Designing a nanobody against a LytTR DNA-binding domain

How does a binder grip a surface that mixes aromatic rings, charges and exposed strand backbone? Rings need nonpolar cover, while charged and polar groups need partners to replace the water they lose. This is the problem posed by the DNA-binding domain of a LytTR family transcriptional regulator from Eubacteriales. All structures and binding outcomes here come from computation, and none has been measured.

Target: MEKFAVKTKNKVYVVKFKDVVFFEKDLRKIIIHMKTGNIEFYGRFTELKPHLDERFLYCHRSYIINMDEIIVMGDGKIYVSSNDCIFFGRETYRKARKKFLRYLSKKFGKII

Starting nanobody: QVQLQESGGGLVQPGGSLRLSCSASGSTYIPAIMGWYRQALGKQRELVANIIIFGLINYIDSVKGRFTISRDNAKNMVYLQMNSLKPEDTAVYFCNAQIETGRGAGRAEDYWGQGTQVTVSS

Residues are numbered sequentially along each chain, without an antibody numbering scheme. Mutations are always in the binder, and each variant is built on and compared with the template, the best design so far.

Variant 1. Binder L56 in CDR2 grazes target I71; in CDR3, R103 grazes target F87, and A108 lies against target C85, sharing a backbone hydrogen bond. Would L56Y, R103S and A108L disrupt binding? Result: Yes, predicted binding worsens, and the template stays. Y56 packs on target I71, V72 and Y79, and L108 reaches F87, but binder A32 loses Y79 and C85. The added bulk may shift the neighboring loop.

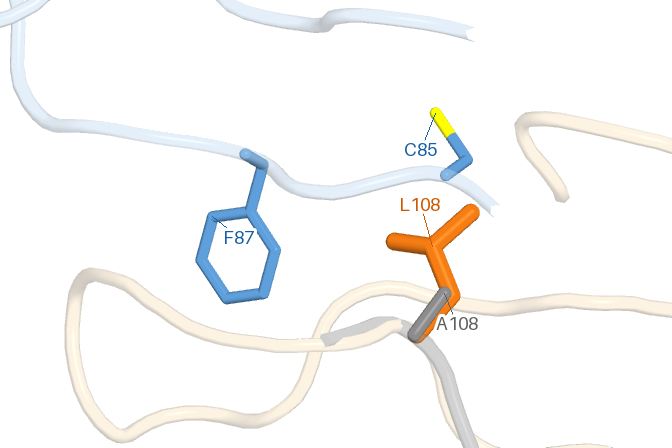
A108L beside target C85 and F87, with the old side chain gray, the new one orange and target residues blue. Only one of the repeated predictions is pictured each time, with dashes for its possible hydrogen bonds; only those that persist from model to model count as bonds in the text.

Variant 2. In CDR2, N50 hydrogen-bonds to target N83, and F54 covers target V72, G74, D75 and Y79; A108 rests on C85. Could N50E, F54L and A108S weaken the interaction? Result: Yes, they likely weaken it. E50 adds a hydrogen bond to target Y79, but L54 leaves that ring and S108 stops packing on C85. Lost nonpolar cover may contribute, though no mutation is isolated.

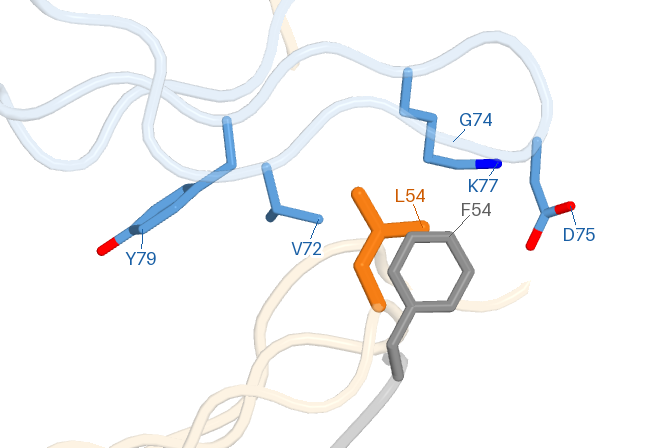
F54L with target V72, G74, D75, K77 and Y79.

Variant 3. I33 in CDR1 packs on target Y79 and C85, I53 brushes Y79, and F54 covers the patch around V72. Do I33V, I53M and F54S improve complementarity? Result: No, predicted binding is about unchanged, so the template stays. V33 keeps only Y79, M53 brushes K77 and Y79, and S54 has no lasting contact. The contacts do not explain why these losses are tolerated.

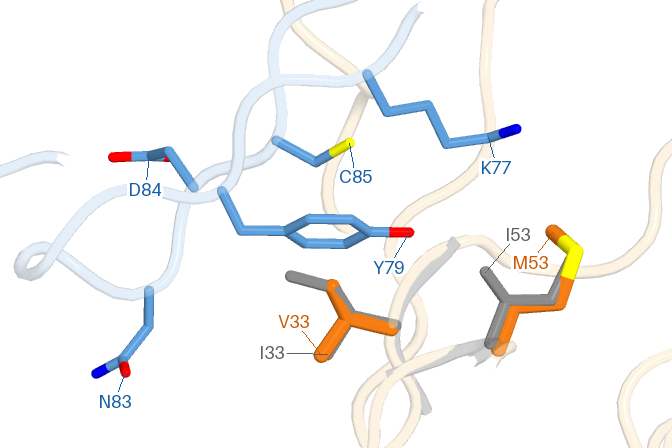
I33V and I53M near target K77, Y79 and C85.

Variant 4. E109 in CDR3 has no stable contact with the target. What is the likely effect of E109R? Result: Likely no real change, and it is not kept. R109 finds no partner either, which probably explains why reversing the charge matters so little.

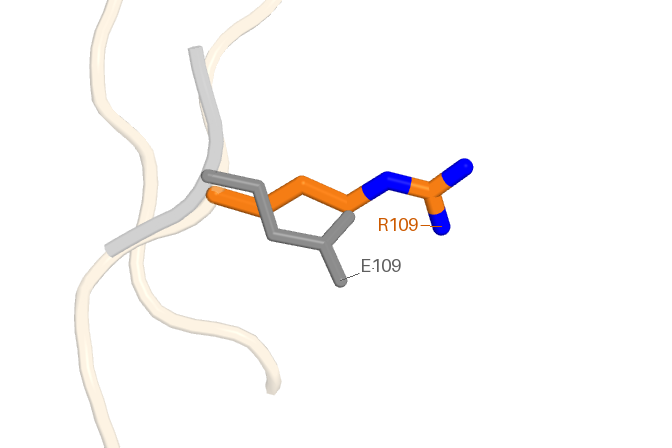
E109R, with no target residue close enough to draw.

Variant 5. I52 packs on target Y79; in CDR3, E100 forms a salt bridge with target K77 and packs on F87, which T101 grazes. Are I52L, E100T and T101I a gain, a loss or a wash? Result: A predicted wash, leaving the template in place. L52 and I101 reproduce the old contacts, and T100 packs on K77 and F87. The salt bridge appears dispensable in this combination.

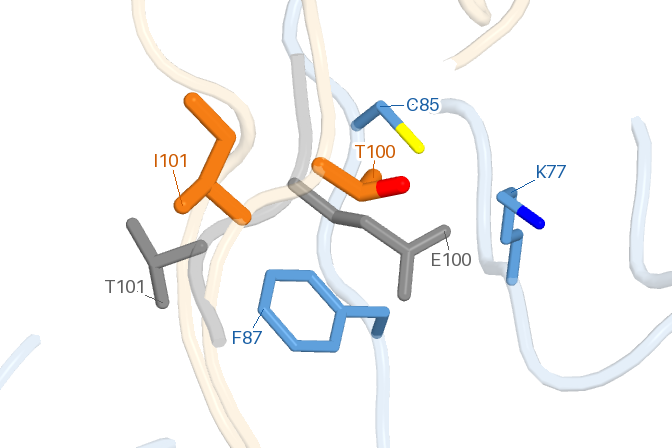
E100T and T101I near target K77, C85 and F87.

Variant 6. A105 in CDR3 touches target H60 and F88. Would the nanobody bind better or worse after A105F? Result: Better, by prediction, and this becomes the template. F105 keeps those neighbors and adds target Y63. A broad, flat ring plausibly suits this aromatic cluster, covering surface that a methyl group cannot reach.

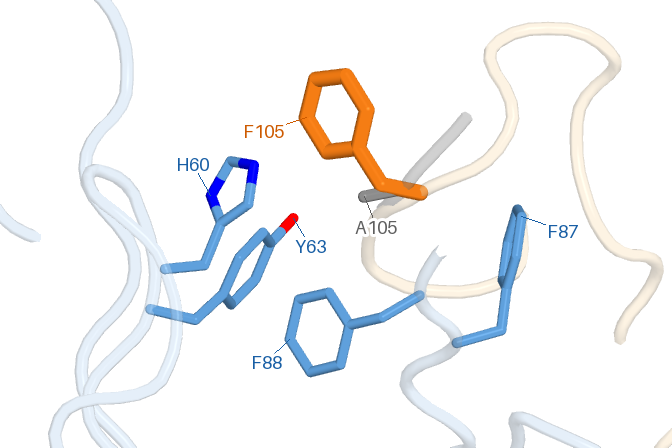
A105F among target H60, Y63, F87 and F88.

Variant 7. A32 in CDR1 sits against target K77, Y79 and C85, F105 occupies the aromatic cluster, and A108 pairs with C85. Would A32V, F105V and A108L disrupt binding? Result: Yes, predicted binding is severely disrupted. The model cannot place the binder reliably, so new contacts are unknown. Losing the ring or crowding C85 could be responsible.

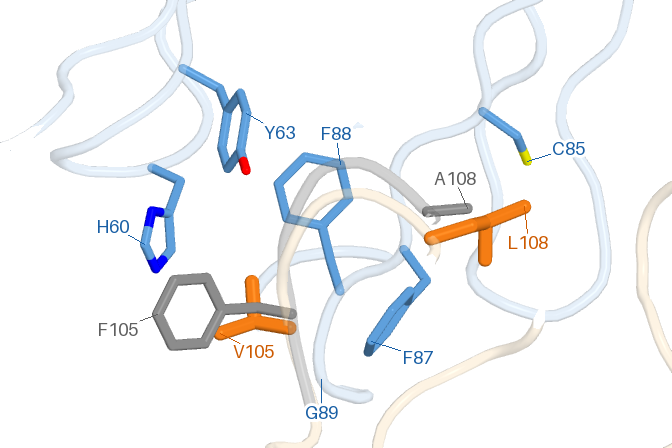
F105V and A108L with target H60, Y63, C85, F87 and F88.

Variant 8. F105 packs on target H60, Y63 and F88. Could F105L alone weaken the interaction? Result: Yes, it likely weakens it greatly, and no trustworthy pose emerges. Hydrophobicity is apparently not enough. Since the smaller alanine does dock, leucine's branched shape may be the difficulty.

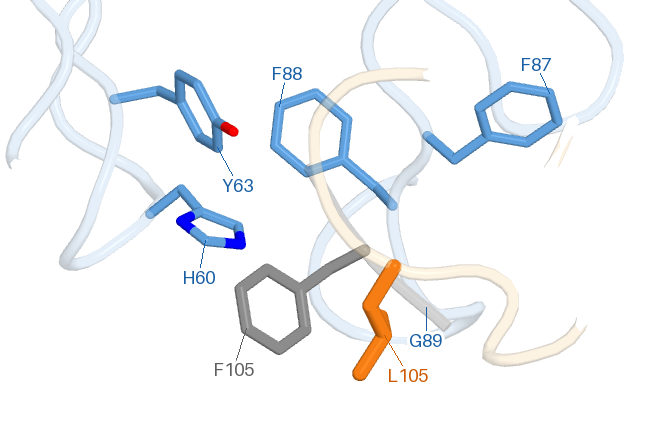
F105L beside target H60, Y63 and F88.

Variant 9. E100 engages target K77 and F87, while A108 lies on C85. Do E100Q and A108T improve complementarity? Result: No, predicted binding worsens sharply. T108 adds a hydrogen bond to the C85 backbone, but Q100 loses K77, and binder A32 and I33 shed contacts. Charge alone is an incomplete explanation, because T100 is tolerated in variant 5; unlike glutamine, however, it still packs on K77.

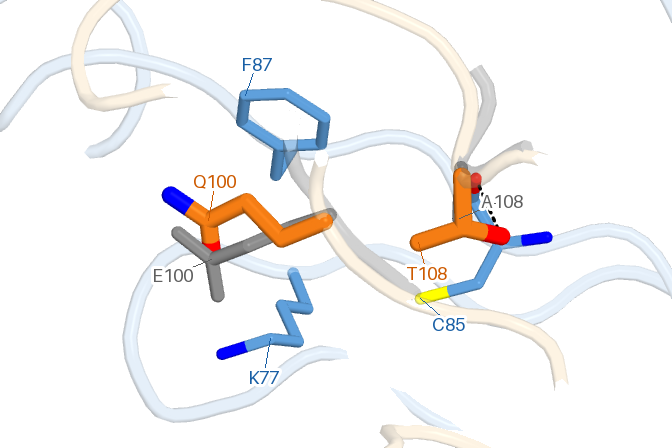
A108T and E100Q near target K77, C85 and F87.

Variant 10. F54 covers target V72, G74, D75 and Y79. R107 in CDR3 packs on target F22 and Y63, with a hydrogen bond to Y63 and a salt bridge to E24, and A108 pairs with C85. What is the likely effect of F54Y, R107I and A108T? Result: Likely a gain in binding, and all are carried forward. Y54 hydrogen-bonds to D75 and the G74 backbone, I107 keeps the aromatic packing without the polar links, and T108 adds a hydrogen bond to the C85 backbone and touches F87. The new hydroxyls may satisfy polar groups beside nonpolar surface, but the credit cannot be divided.

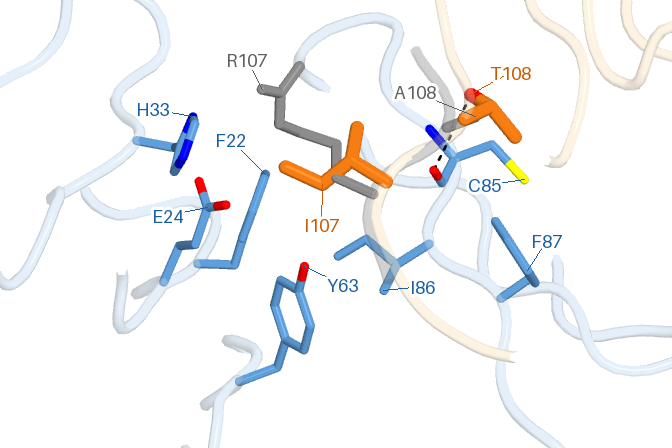
R107I and A108T with target F22, E24, Y63, C85 and F87.

Variant 11. F105 sits among target H60, Y63 and F88, and I107 packs on F22 and Y63. Are F105P and I107R a gain, a loss or a wash? Result: A predicted loss. R107 makes salt bridges with target E24 and D84, but P105 retains only F88, and binder G104 loses its backbone bond to target G89. Proline may both uncover the cluster and bend the loop.

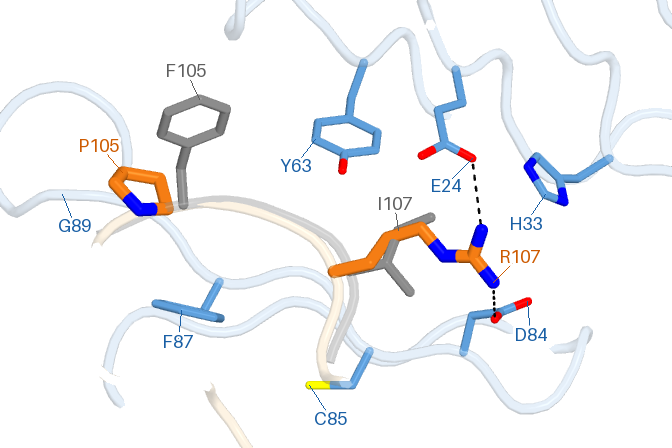
I107R and F105P with target E24, Y63, D84 and G89.

Variant 12. I33 packs on target Y79, Y54 bonds to G74 and D75, and T108 fits against C85 and F87. Would the nanobody bind better or worse after I33R, Y54T and T108W? Result: Far worse, the model predicts, with no dependable pose. Tryptophan may be too large beside the paired backbones, although either accompanying mutation could contribute.

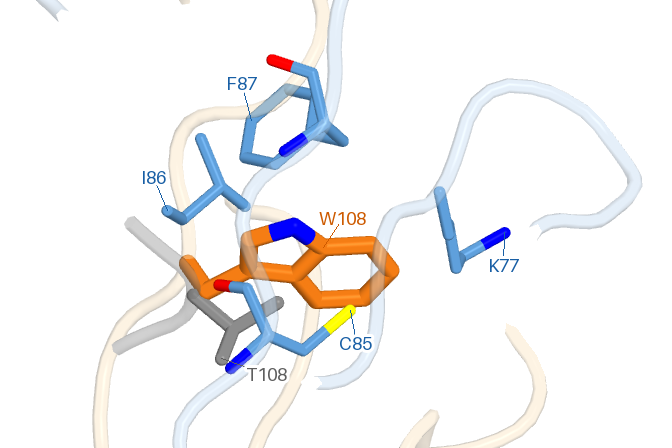
T108W laid onto the template's pose, near target K77, C85 and F87.

Variant 13. A32 nestles against target K77, Y79 and C85, I33 touches Y79, and E100 engages K77 and F87. Would A32Y, I33A and E100V disrupt binding? Result: Yes, modelled binding deteriorates badly, and the binder's placement is uncertain. Tyrosine may overfill the space that alanine occupies, but its effect cannot be separated from the others.

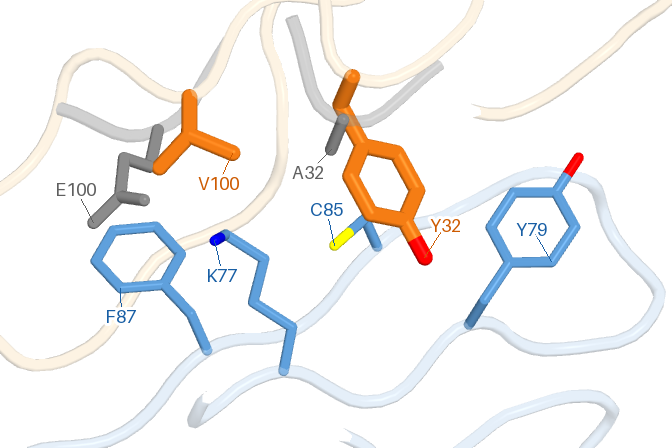
A32Y and E100V near target K77, Y79, C85 and F87.

Variant 14. E100 pairs with target K77, G104 shares a backbone bond with G89, and I107 covers F22 and Y63. Could E100V, G104Y and I107H weaken the interaction? Result: Yes, a large weakening is predicted. These mutations alter several CDR3 anchors at once, and without a credible pose the cause stays open.

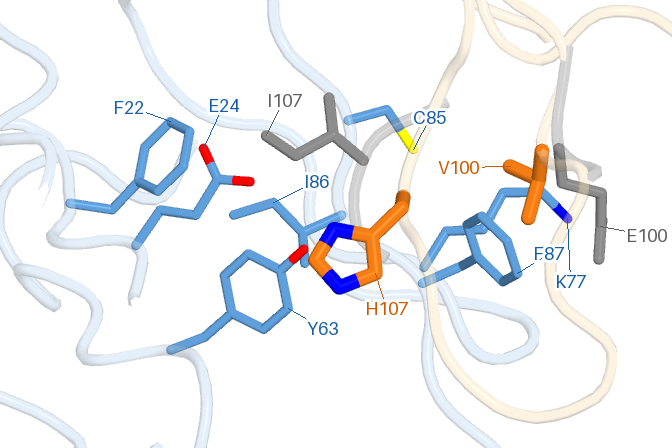
I107H and E100V laid onto the template's pose, near target F22, Y63, K77 and F87.

Variant 15. N50 hydrogen-bonds to target N83, and G104 to the backbone of target G89. Do N50S and G104M improve complementarity? Result: Yes, predicted binding improves, and both enter the template. Those bonds persist, while binder I33 and framework residue Y37 now engage N83 and E100 packs on K77, although T108 loses F87. The shorter serine may let N83 settle closer; methionine shows no new contact, so its role is unclear.

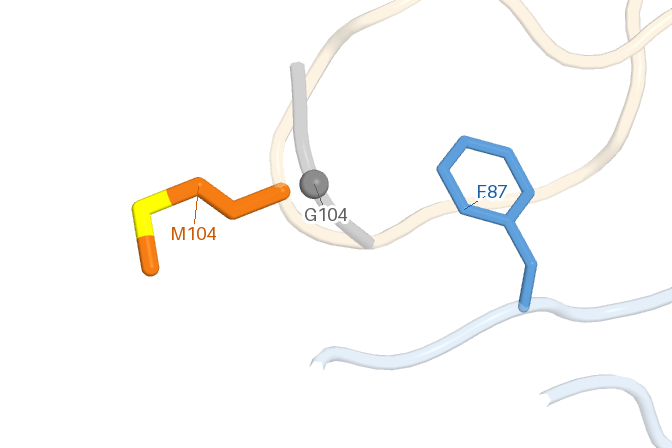
G104M near target F87.

Variant 16. T101 only skims target F87. What is the likely effect of T101W? Result: Likely a large loss in binding. Yet W101 packs on F87, and binder T108 regains that ring too. The contacts do not explain the loss, a reminder that more contact need not mean a better design.

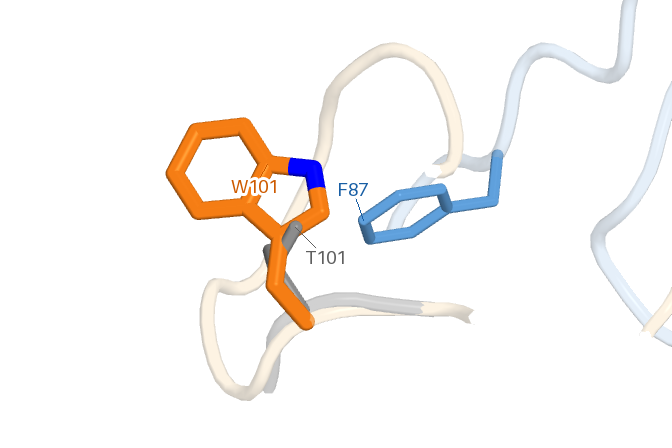
T101W beside target F87.

Variant 17. Y54 bonds to target G74 and D75, E100 to K77, and T108 to C85. Are Y54F, E100D and T108I a gain, a loss or a wash? Result: A heavy predicted loss, with no convincing docked arrangement. Removing the hydroxyls while shortening the acid may leave several polar partners unsatisfied together.

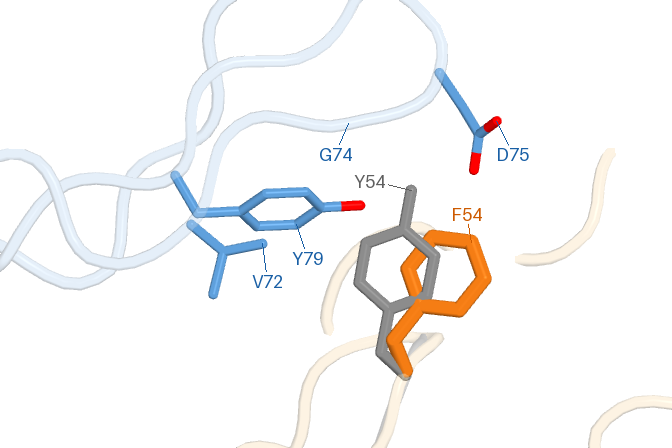
Y54F laid onto the template's pose, with target V72, G74, D75 and Y79.

Variant 18. I33 packs on target Y79, N83 and D84, and S50 hydrogen-bonds to N83. Would the nanobody bind better or worse after I33H and S50N? Result: Worse, according to the prediction, so the template stays. H33 loses D84, N50 merely grazes N83, and binder Y37 loses its bond to N83. Larger side chains may crowd this polar junction.

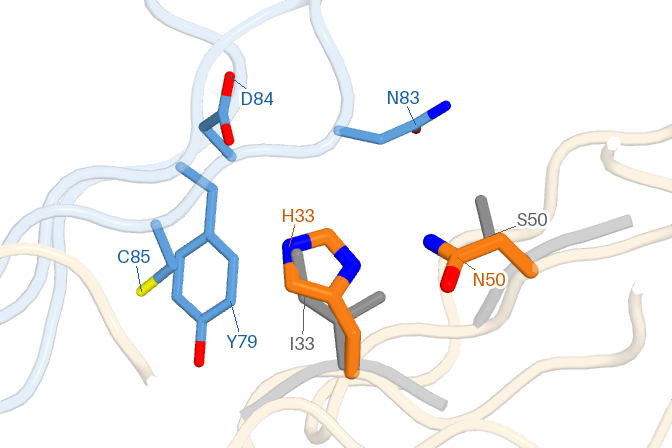
I33H and S50N near target Y79, N83 and D84.

The best design overall is variant 15, carrying N50S, F54Y, G104M, A105F, R107I and A108T. It has a confidently modelled interface and is predicted to bind far better than the starting nanobody.

Final nanobody: QVQLQESGGGLVQPGGSLRLSCSASGSTYIPAIMGWYRQALGKQRELVASIIIYGLINYIDSVKGRFTISRDNAKNMVYLQMNSLKPEDTAVYFCNAQIETGRMFGITEDYWGQGTQVTVSS

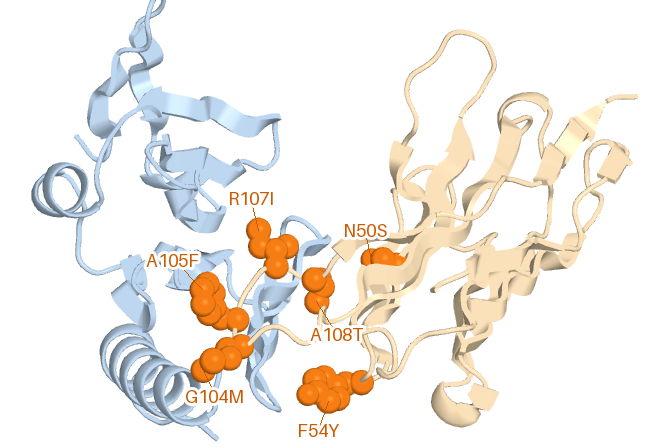
The final complex, with the target pale blue, the binder pale orange and side chains that differ from the start as orange spheres.

What, then, does this target want? The predictions favor a CDR3 whose backbone at 104, 106 and 108 pairs with target G89, F87 and C85. The clearest side-chain preference is phenylalanine at binder 105, against target H60, R61, Y63 and F88. Support for the rest comes from combined mutations: isoleucine at 107 over F22 and Y63, a compact hydroxyl-bearing threonine at 108, and glutamate at 100 beside K77.

In the other loops, the predictions favor small A32 and aliphatic I33 and I52 around target Y79, tyrosine at 54 reaching G74 and D75, and serine at 50 joining Y37 at target N83. They disfavor leucine at 105 and tryptophan at 101, and, less certainly, proline or valine at 105 and bulky side chains at 32 or 108.